A minibinder for a mycobacterial DM13 domain

One lysine stood out at this site, set in a loop near a phenylalanine on a neighboring strand, with another lysine on a helix close by. It belonged to a DM13 domain-containing protein from Mycobacteriaceae, the target of a 90-residue helical minibinder.

The target sequence, which may be one domain of the full protein: MVIKPIAATAAAVFALTLTACGANEMKSAGSASPASSAMTSAMTSAMSTASAAARMGHFTGLNGKHVGGTATITGSNLEFTDFSSDEGPDLHVYLTKGSAESDVAAGKQISAIKFDQATQSFSLTGIDTMGYTTVVIHCDKAKAVFGAASLM

The starting binder: SLSLEEEILMRAMEYVMAYIAGELTPKETDDLADVVVWALREMGEITYSSKEKEKAKRVFIRFLEEVKNMGLSEEETKKRMIERLKRELN

Predicted complex (target, then binder):
Amino acid sequence: MVIKPIAATAAAVFALTLTACGANEMKSAGSASPASSAMTSAMTSAMSTASAAARMGHFTGLNGKHVGGTATITGSNLEFTDFSSDEGPDLHVYLTKGSAESDVAAGKQISAIKFDQATQSFSLTGIDTMGYTTVVIHCDKAKAVFGAASLM
Amino acid sequence: SLSLEEEILMRAMEYVMAYIAGELTPKETDDLADVVVWALREMGEITYSSKEKEKAKRVFIRFLEEVKNMGLSEEETKKRMIERLKRELN
Repeated sequence: MVIKPIAATAAAVFALTLTACGANEMKSAGSASPASSAMTSAMTSAMSTASAAARMGHFTGLNGKHVGGTATITGSNLEFTDFSSDEGPDLHVYLTKGSAESDVAAGKQISAIKFDQATQSFSLTGIDTMGYTTVVIHCDKAKAVFGAASLM
Repeated sequence: SLSLEEEILMRAMEYVMAYIAGELTPKETDDLADVVVWALREMGEITYSSKEKEKAKRVFIRFLEEVKNMGLSEEETKKRMIERLKRELN
């Protein structure tokens, strides 16, 4: 466990190796599995609107943080409604396959966000969203997940 | 076991010492200031409104410049940092 060399890499400190010194057990919320049967039903009952396969989920807080509201993906648009979050220095939204730090690292960073703006929209143009299951609120400078929404 | 903010501050102190050693860019210094003042507020050590965040960051930077050549240990630097920010912001 080498916490940090003095190091030639100090210039990129918040971006690269900072997380290597933290043996954080950020698995505290261990039951972030999406409910699959509700998604199947939602897909079959979407016939009353023209293929409006909106994928949505409700935020829950993680790591002792509070994050609330709804994330909705419709076409190439990600929208937050009734959104709120604890404040953090450099919050971003990601599309991921889970809510762990490793999932964020493997995920797609979408945009910086505002912690206290209830309605926010983000372009997903050029992003293949079908492989992602989760919308994560992440503080990049602190390397901490604040909350997540499982898309259904 | 440490809270998330305590762990973040512990990691941030390594970068505080790197600043004192002249090893941070201006951007990294601004990012460090954001993290330190946020962590200390979340831990209940200091208070500032969202409008006062930049003041809190300036107090932090002024502190670092004042102690930069004093040869303080990391632990003493942290102690004095918290005391200074409490005095100026609380």

Nothing was measured in a lab: every structure was predicted, and every outcome was judged from how the modelled interface scored. Each variant was built on the best design so far, called the template, and compared with it. Mutations always refer to the binder.

Variant 1. I8V took a methyl group off Ile8 in the binder's first helix. The starting design could not be placed reliably on the target, so the old residue had no known partner. The variant ranked better and became the template. Val8 rested against the target's Ala142, suggesting that a smaller hydrophobic side chain let the two helices sit together more comfortably.

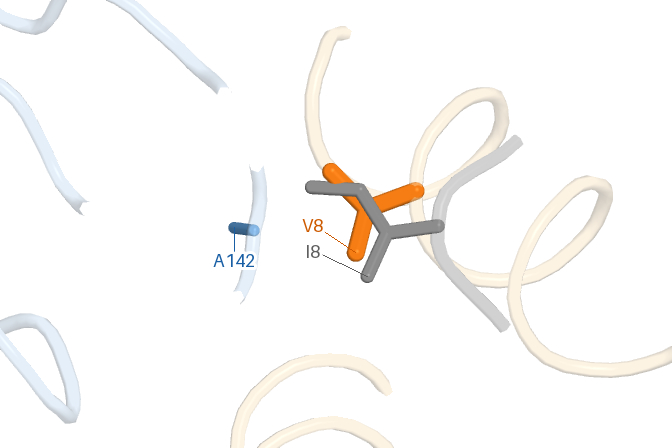
I8V beside the target's Ala142, with the old side chain in gray, the new one in orange and target residues in blue. In every panel, a dashed line is a polar contact in that particular model; only those that persist from model to model count as bonds in the text.

Variant 2. E14Q in the first helix, T47S in a loop and E54K in the third helix changed three residues that made no consistent contact with the target. The ranking was essentially unchanged, and the template stayed. The replacements found no steady partners either, which probably explained why the shifts in charge mattered so little.

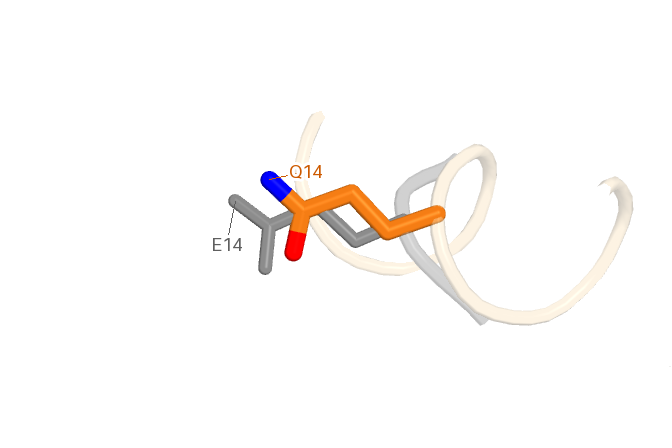
E14Q, with no target residue near enough to be drawn.

Variant 3. L4Y, R11Y and E42H came together. In the first helix, Leu4 had nestled against the target's Asn63, Lys65, Ala144 and Phe146, while Arg11 hydrogen-bonded to the backbone of Ala142. Glu42, in the second helix, had formed a salt bridge with the target's Lys65. This variant came out far behind in the prediction, with no reliable binding position. Crowding at position 4 or the loss of either polar contact could have been responsible.

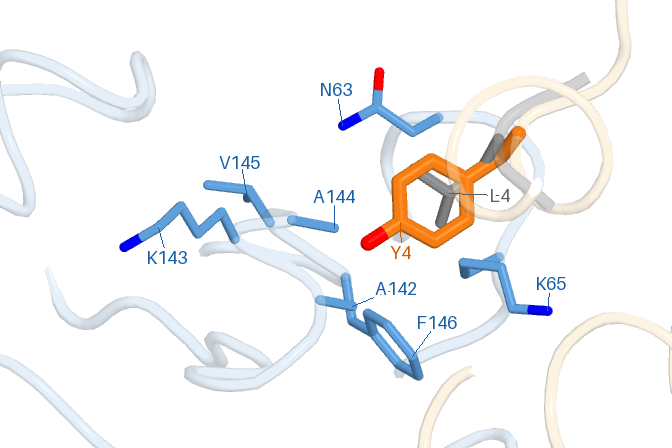
L4Y among the target's Asn63, Lys65 and Ala142 through Phe146.

Variant 4. E5D shortened a first-helix glutamate that was paired with the target's Lys65. Predicted affinity rose, and the mutation was kept. Asp5 preserved the salt bridge, while the binder shifted and its Tyr15 met the target's Ile3. The shorter side chain may have allowed a better overall fit without giving up the charge.

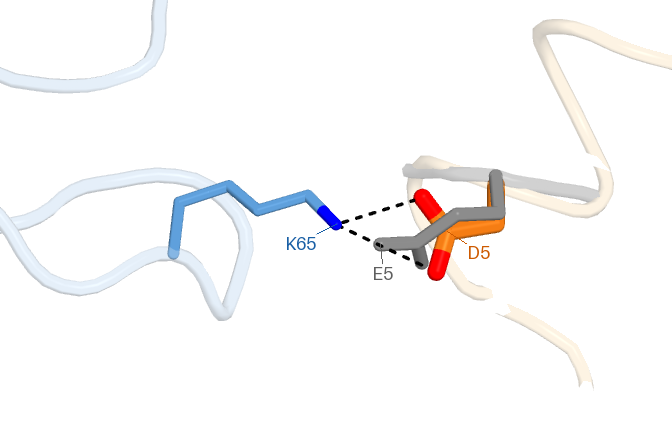
E5D and the target's Lys65.

Variant 5. L4M replaced the leucine that now lay against the target's Asn63, Lys65 and Ala144. The result was superior by the score and took over as the template. Met4 held those contacts and also reached Phe146, as the binder moved again and Tyr15 let go of the target's Ile3. A flexible, unbranched side chain seemed to suit this patch, and sulfur often packs well against aromatic rings.

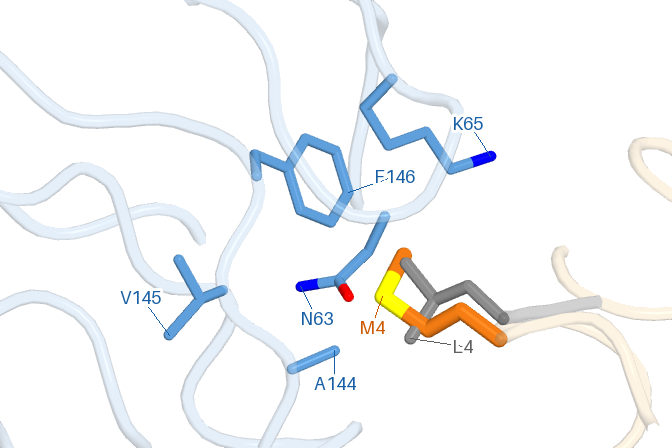
L4M with the target's Asn63, Lys65, Ala144, Val145 and Phe146.

Variant 6. D31Q, V35W and W38A all fell in the second helix. Asp31 and Val35 had both leaned on the target's Lys141, with Asp31 also forming a salt bridge to it. Trp38 had covered the target's Lys65, Gly88, Pro89 and Phe146 and hydrogen-bonded to the backbone of Glu87. The combination was computed to be highly unfavorable, and the binder lost any dependable placement. Removing a broad aromatic surface, neutralizing an acid and adding bulk beside Lys141 were all plausible causes.

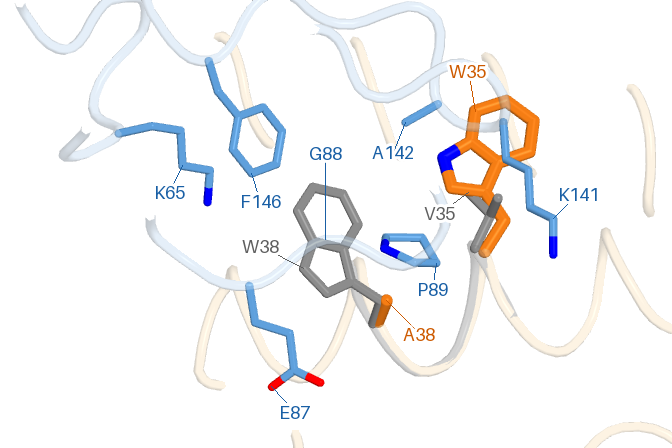
W38A and V35W near the target's Lys65, Glu87, Gly88, Pro89, Lys141, Ala142 and Phe146.

Variant 7. E42Q swapped the acid that paired with the target's Lys65 for an amide of similar size. It ranked worse and was dropped. Gln42 still hydrogen-bonded to the lysine from a shifted pose, but a neutral partner presumably offered less attraction than a charged one.

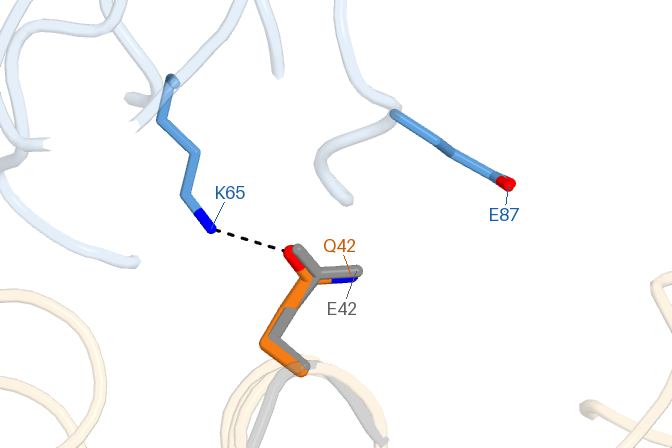
E42Q with the target's Lys65 and Glu87.

Variant 8. E42D shortened the same partner of Lys65 while keeping its charge. Predicted affinity fell, so Glu42 remained. The salt bridge survived, and as the binder moved, its Tyr15 gained packing and a hydrogen bond to the backbone of the target's Ile6. Those contacts did not explain the decline.

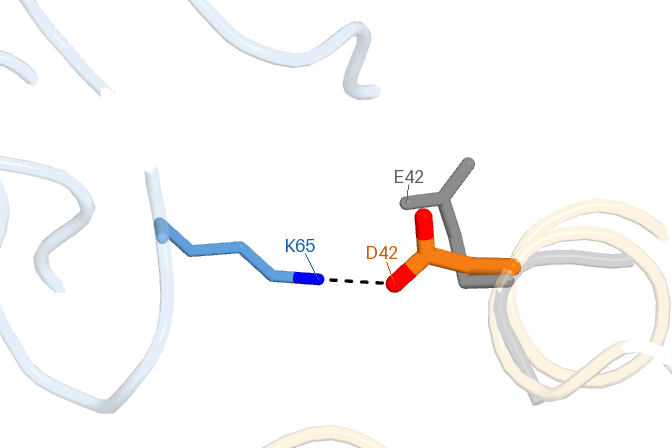
E42D and the target's Lys65.

Variant 9. D31E, D34K and E42A altered three acids in the second helix. Asp31 and Asp34 had both formed salt bridges with the target's Lys141, and Glu42 with its Lys65. The variant was far inferior by the score and yielded no trustworthy pose. Putting a positive charge beside one lysine while taking a negative charge from the other probably hurt, though the mutations could not be judged separately.

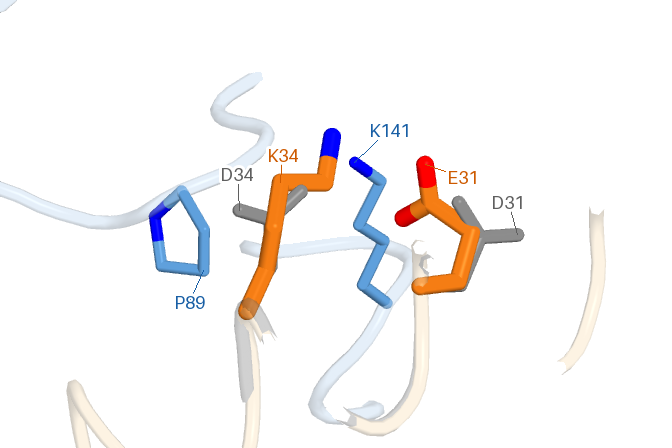
D31E and D34K near the target's Pro89 and Lys141.

Variant 10. D5E restored the original glutamate opposite the target's Lys65, while D31N and D34E changed both aspartates paired with Lys141. This set ranked much worse, and the prediction could not settle on a complex. Chemically mild changes had added up to a large loss, perhaps because the contacts with Lys141 depended on both charge and reach. The return to Glu5, already the weaker option in variant 4, may have contributed.

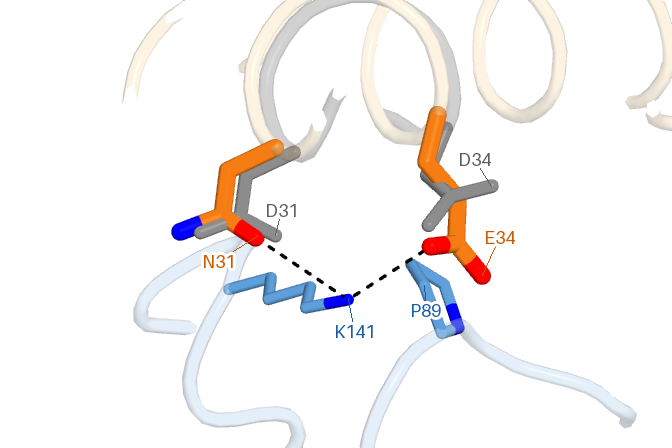
D34E and D31N near the target's Pro89 and Lys141.

Variant 11. D5S and E42L removed both acids that paired with the target's Lys65, and V35R replaced the valine lying against Lys141. Predicted affinity fell sharply, with no credible docking left. The three mutations together made the binder's face more positive, a likely mismatch for a site with two prominent lysines.

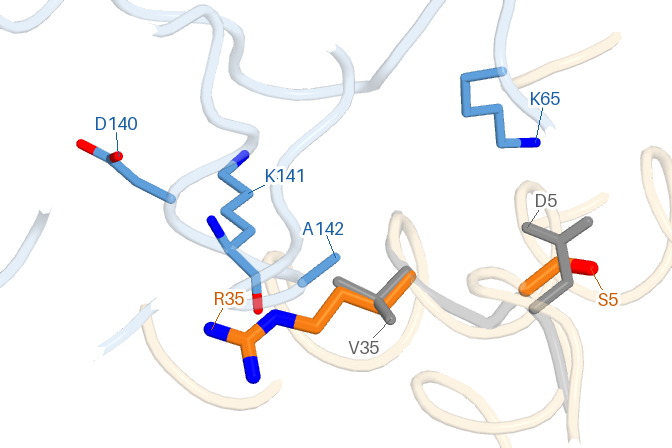
V35R and D5S with the target's Lys65, Asp140, Lys141 and Ala142.

Variant 12. M4I, R11T and E42Y touched three interface residues. Met4 had occupied the target patch around Phe146, Arg11 had hydrogen-bonded to the backbones of Ala142 and Lys143, and Glu42 had paired with Lys65. The variant landed well behind the template in the prediction and could not be positioned with confidence. Threonine was probably too short to stand in for arginine, but the branching at position 4 and the lost charge at 42 were also suspects.

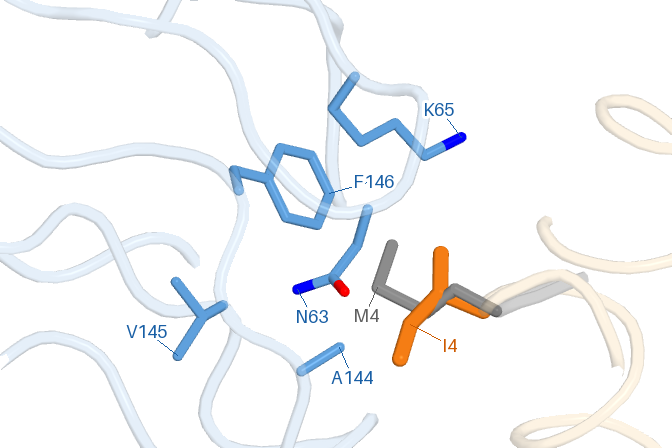
M4I with the target's Asn63, Lys65, Ala144, Val145 and Phe146.

Variant 13. D5V and E42D changed the two salt-bridge partners of the target's Lys65, and V59A trimmed a third-helix residue with no regular target contact. The trio came out ahead in the prediction and was carried forward. Asp42 kept its salt bridge, Val5 only grazed the lysine and Ala59 made no steady contact, while the binder's Trp38 stopped packing against Lys65. One acid was apparently enough for this lysine, but the contacts offered no clear reason for the gain. Since E42D had ranked worse alone, the benefit presumably came from the other mutations or from the combination.

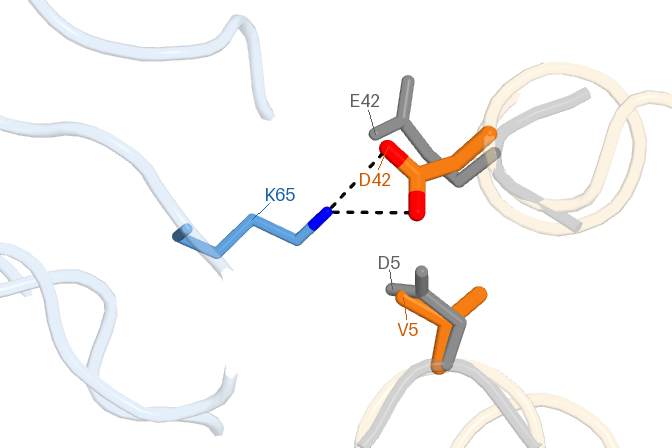
E42D and D5V around the target's Lys65.

Variant 14. Y15R, R41W and I61K changed one residue in each helix. Arg41 had formed a salt bridge with the target's Glu87, whereas Tyr15 and Ile61 had no lasting target contacts. The changes were computed to be favorable, and all three entered the template. Trp41 lay against the target's Lys4, Arg15 brushed Lys141, and Lys61 had no stable partner. The binder's Trp38 also regained its contact with Lys65. Aromatic rings packing along lysine side chains may have outweighed the lost salt bridge, although no mutation was tested alone.

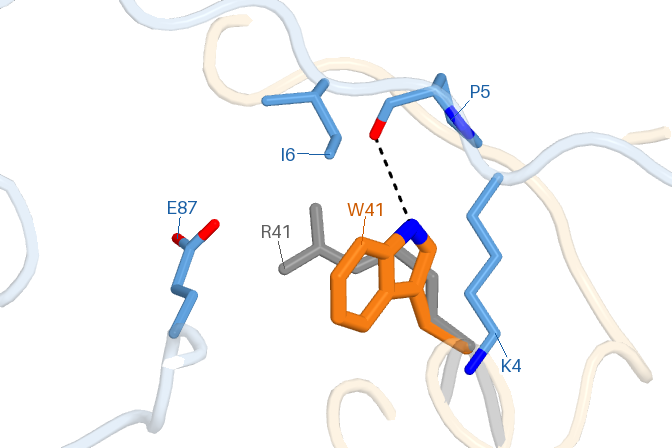
R41W near the target's Lys4, Pro5, Ile6 and Glu87.

Variant 15. D31L put a hydrophobic side chain of similar size in place of the aspartate that both packed against the target's Lys141 and formed a salt bridge with it. The variant ranked far worse, lacked a convincing pose and was discarded. Here the loss could be traced to one position, suggesting that packing alone could not replace the carboxylate. Earlier variants carrying Gln, Glu or Asn there had also fared badly, though always alongside other mutations.

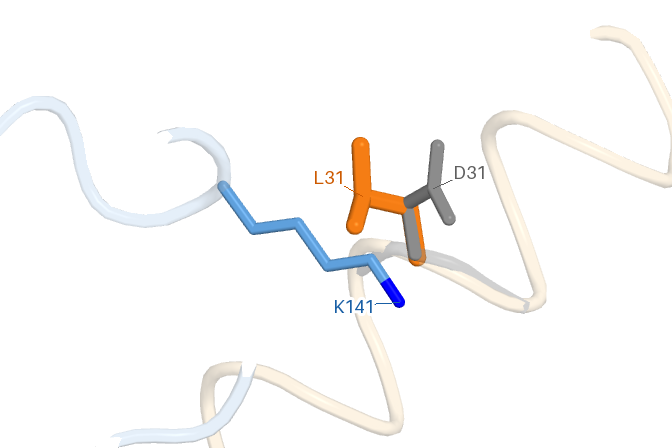
D31L beside the target's Lys141.

The best design was variant 14, which ranked far better than the start and had a confidently predicted interface. It carried L4M, I8V, Y15R, R41W, E42D, V59A and I61K, with Val at position 5 by way of Asp.

Its sequence: SLSMVEEVLMRAMERVMAYIAGELTPKETDDLADVVVWALWDMGEITYSSKEKEKAKRAFKRFLEEVKNMGLSEEETKKRMIERLKRELN

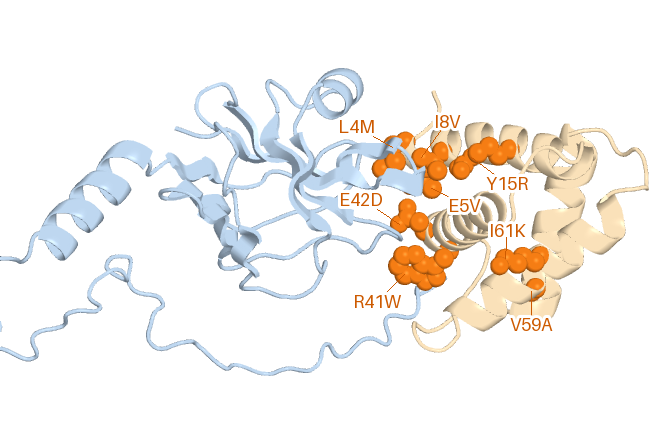
The final complex, with the target in pale blue, the binder in pale orange and side chains that differ from the start as orange spheres.

The predictions favored a binder that met the target's lysines with well-placed acids and nonpolar surface. At the target's Lys141, that meant Asp31 and Asp34 with the compact Val35 alongside, and the evidence was clearest for Asp31. At Lys65, it meant an acid at position 42, while the acid at position 5 proved dispensable. In the final model, Asp42 also made a backbone hydrogen bond with the target's Lys4.

Packing came from a flexible Met4 against the target's Ala144 and Phe146, a small Val8 against Ala142, a broad Trp38 across Lys65, Gly88, Pro89 and Phe146, and Trp41 against Lys4. The long Arg11 supplied hydrogen bonds to the backbone of Ala142 and Lys143. The predictions argued most directly against removing the charge at binder positions 31 or 42. With less certainty, because these were tried only in combination, they also disfavored shrinking Trp38, replacing Arg11, putting Tyr or Ile at position 4, and placing bulky or positive side chains at 34 or 35.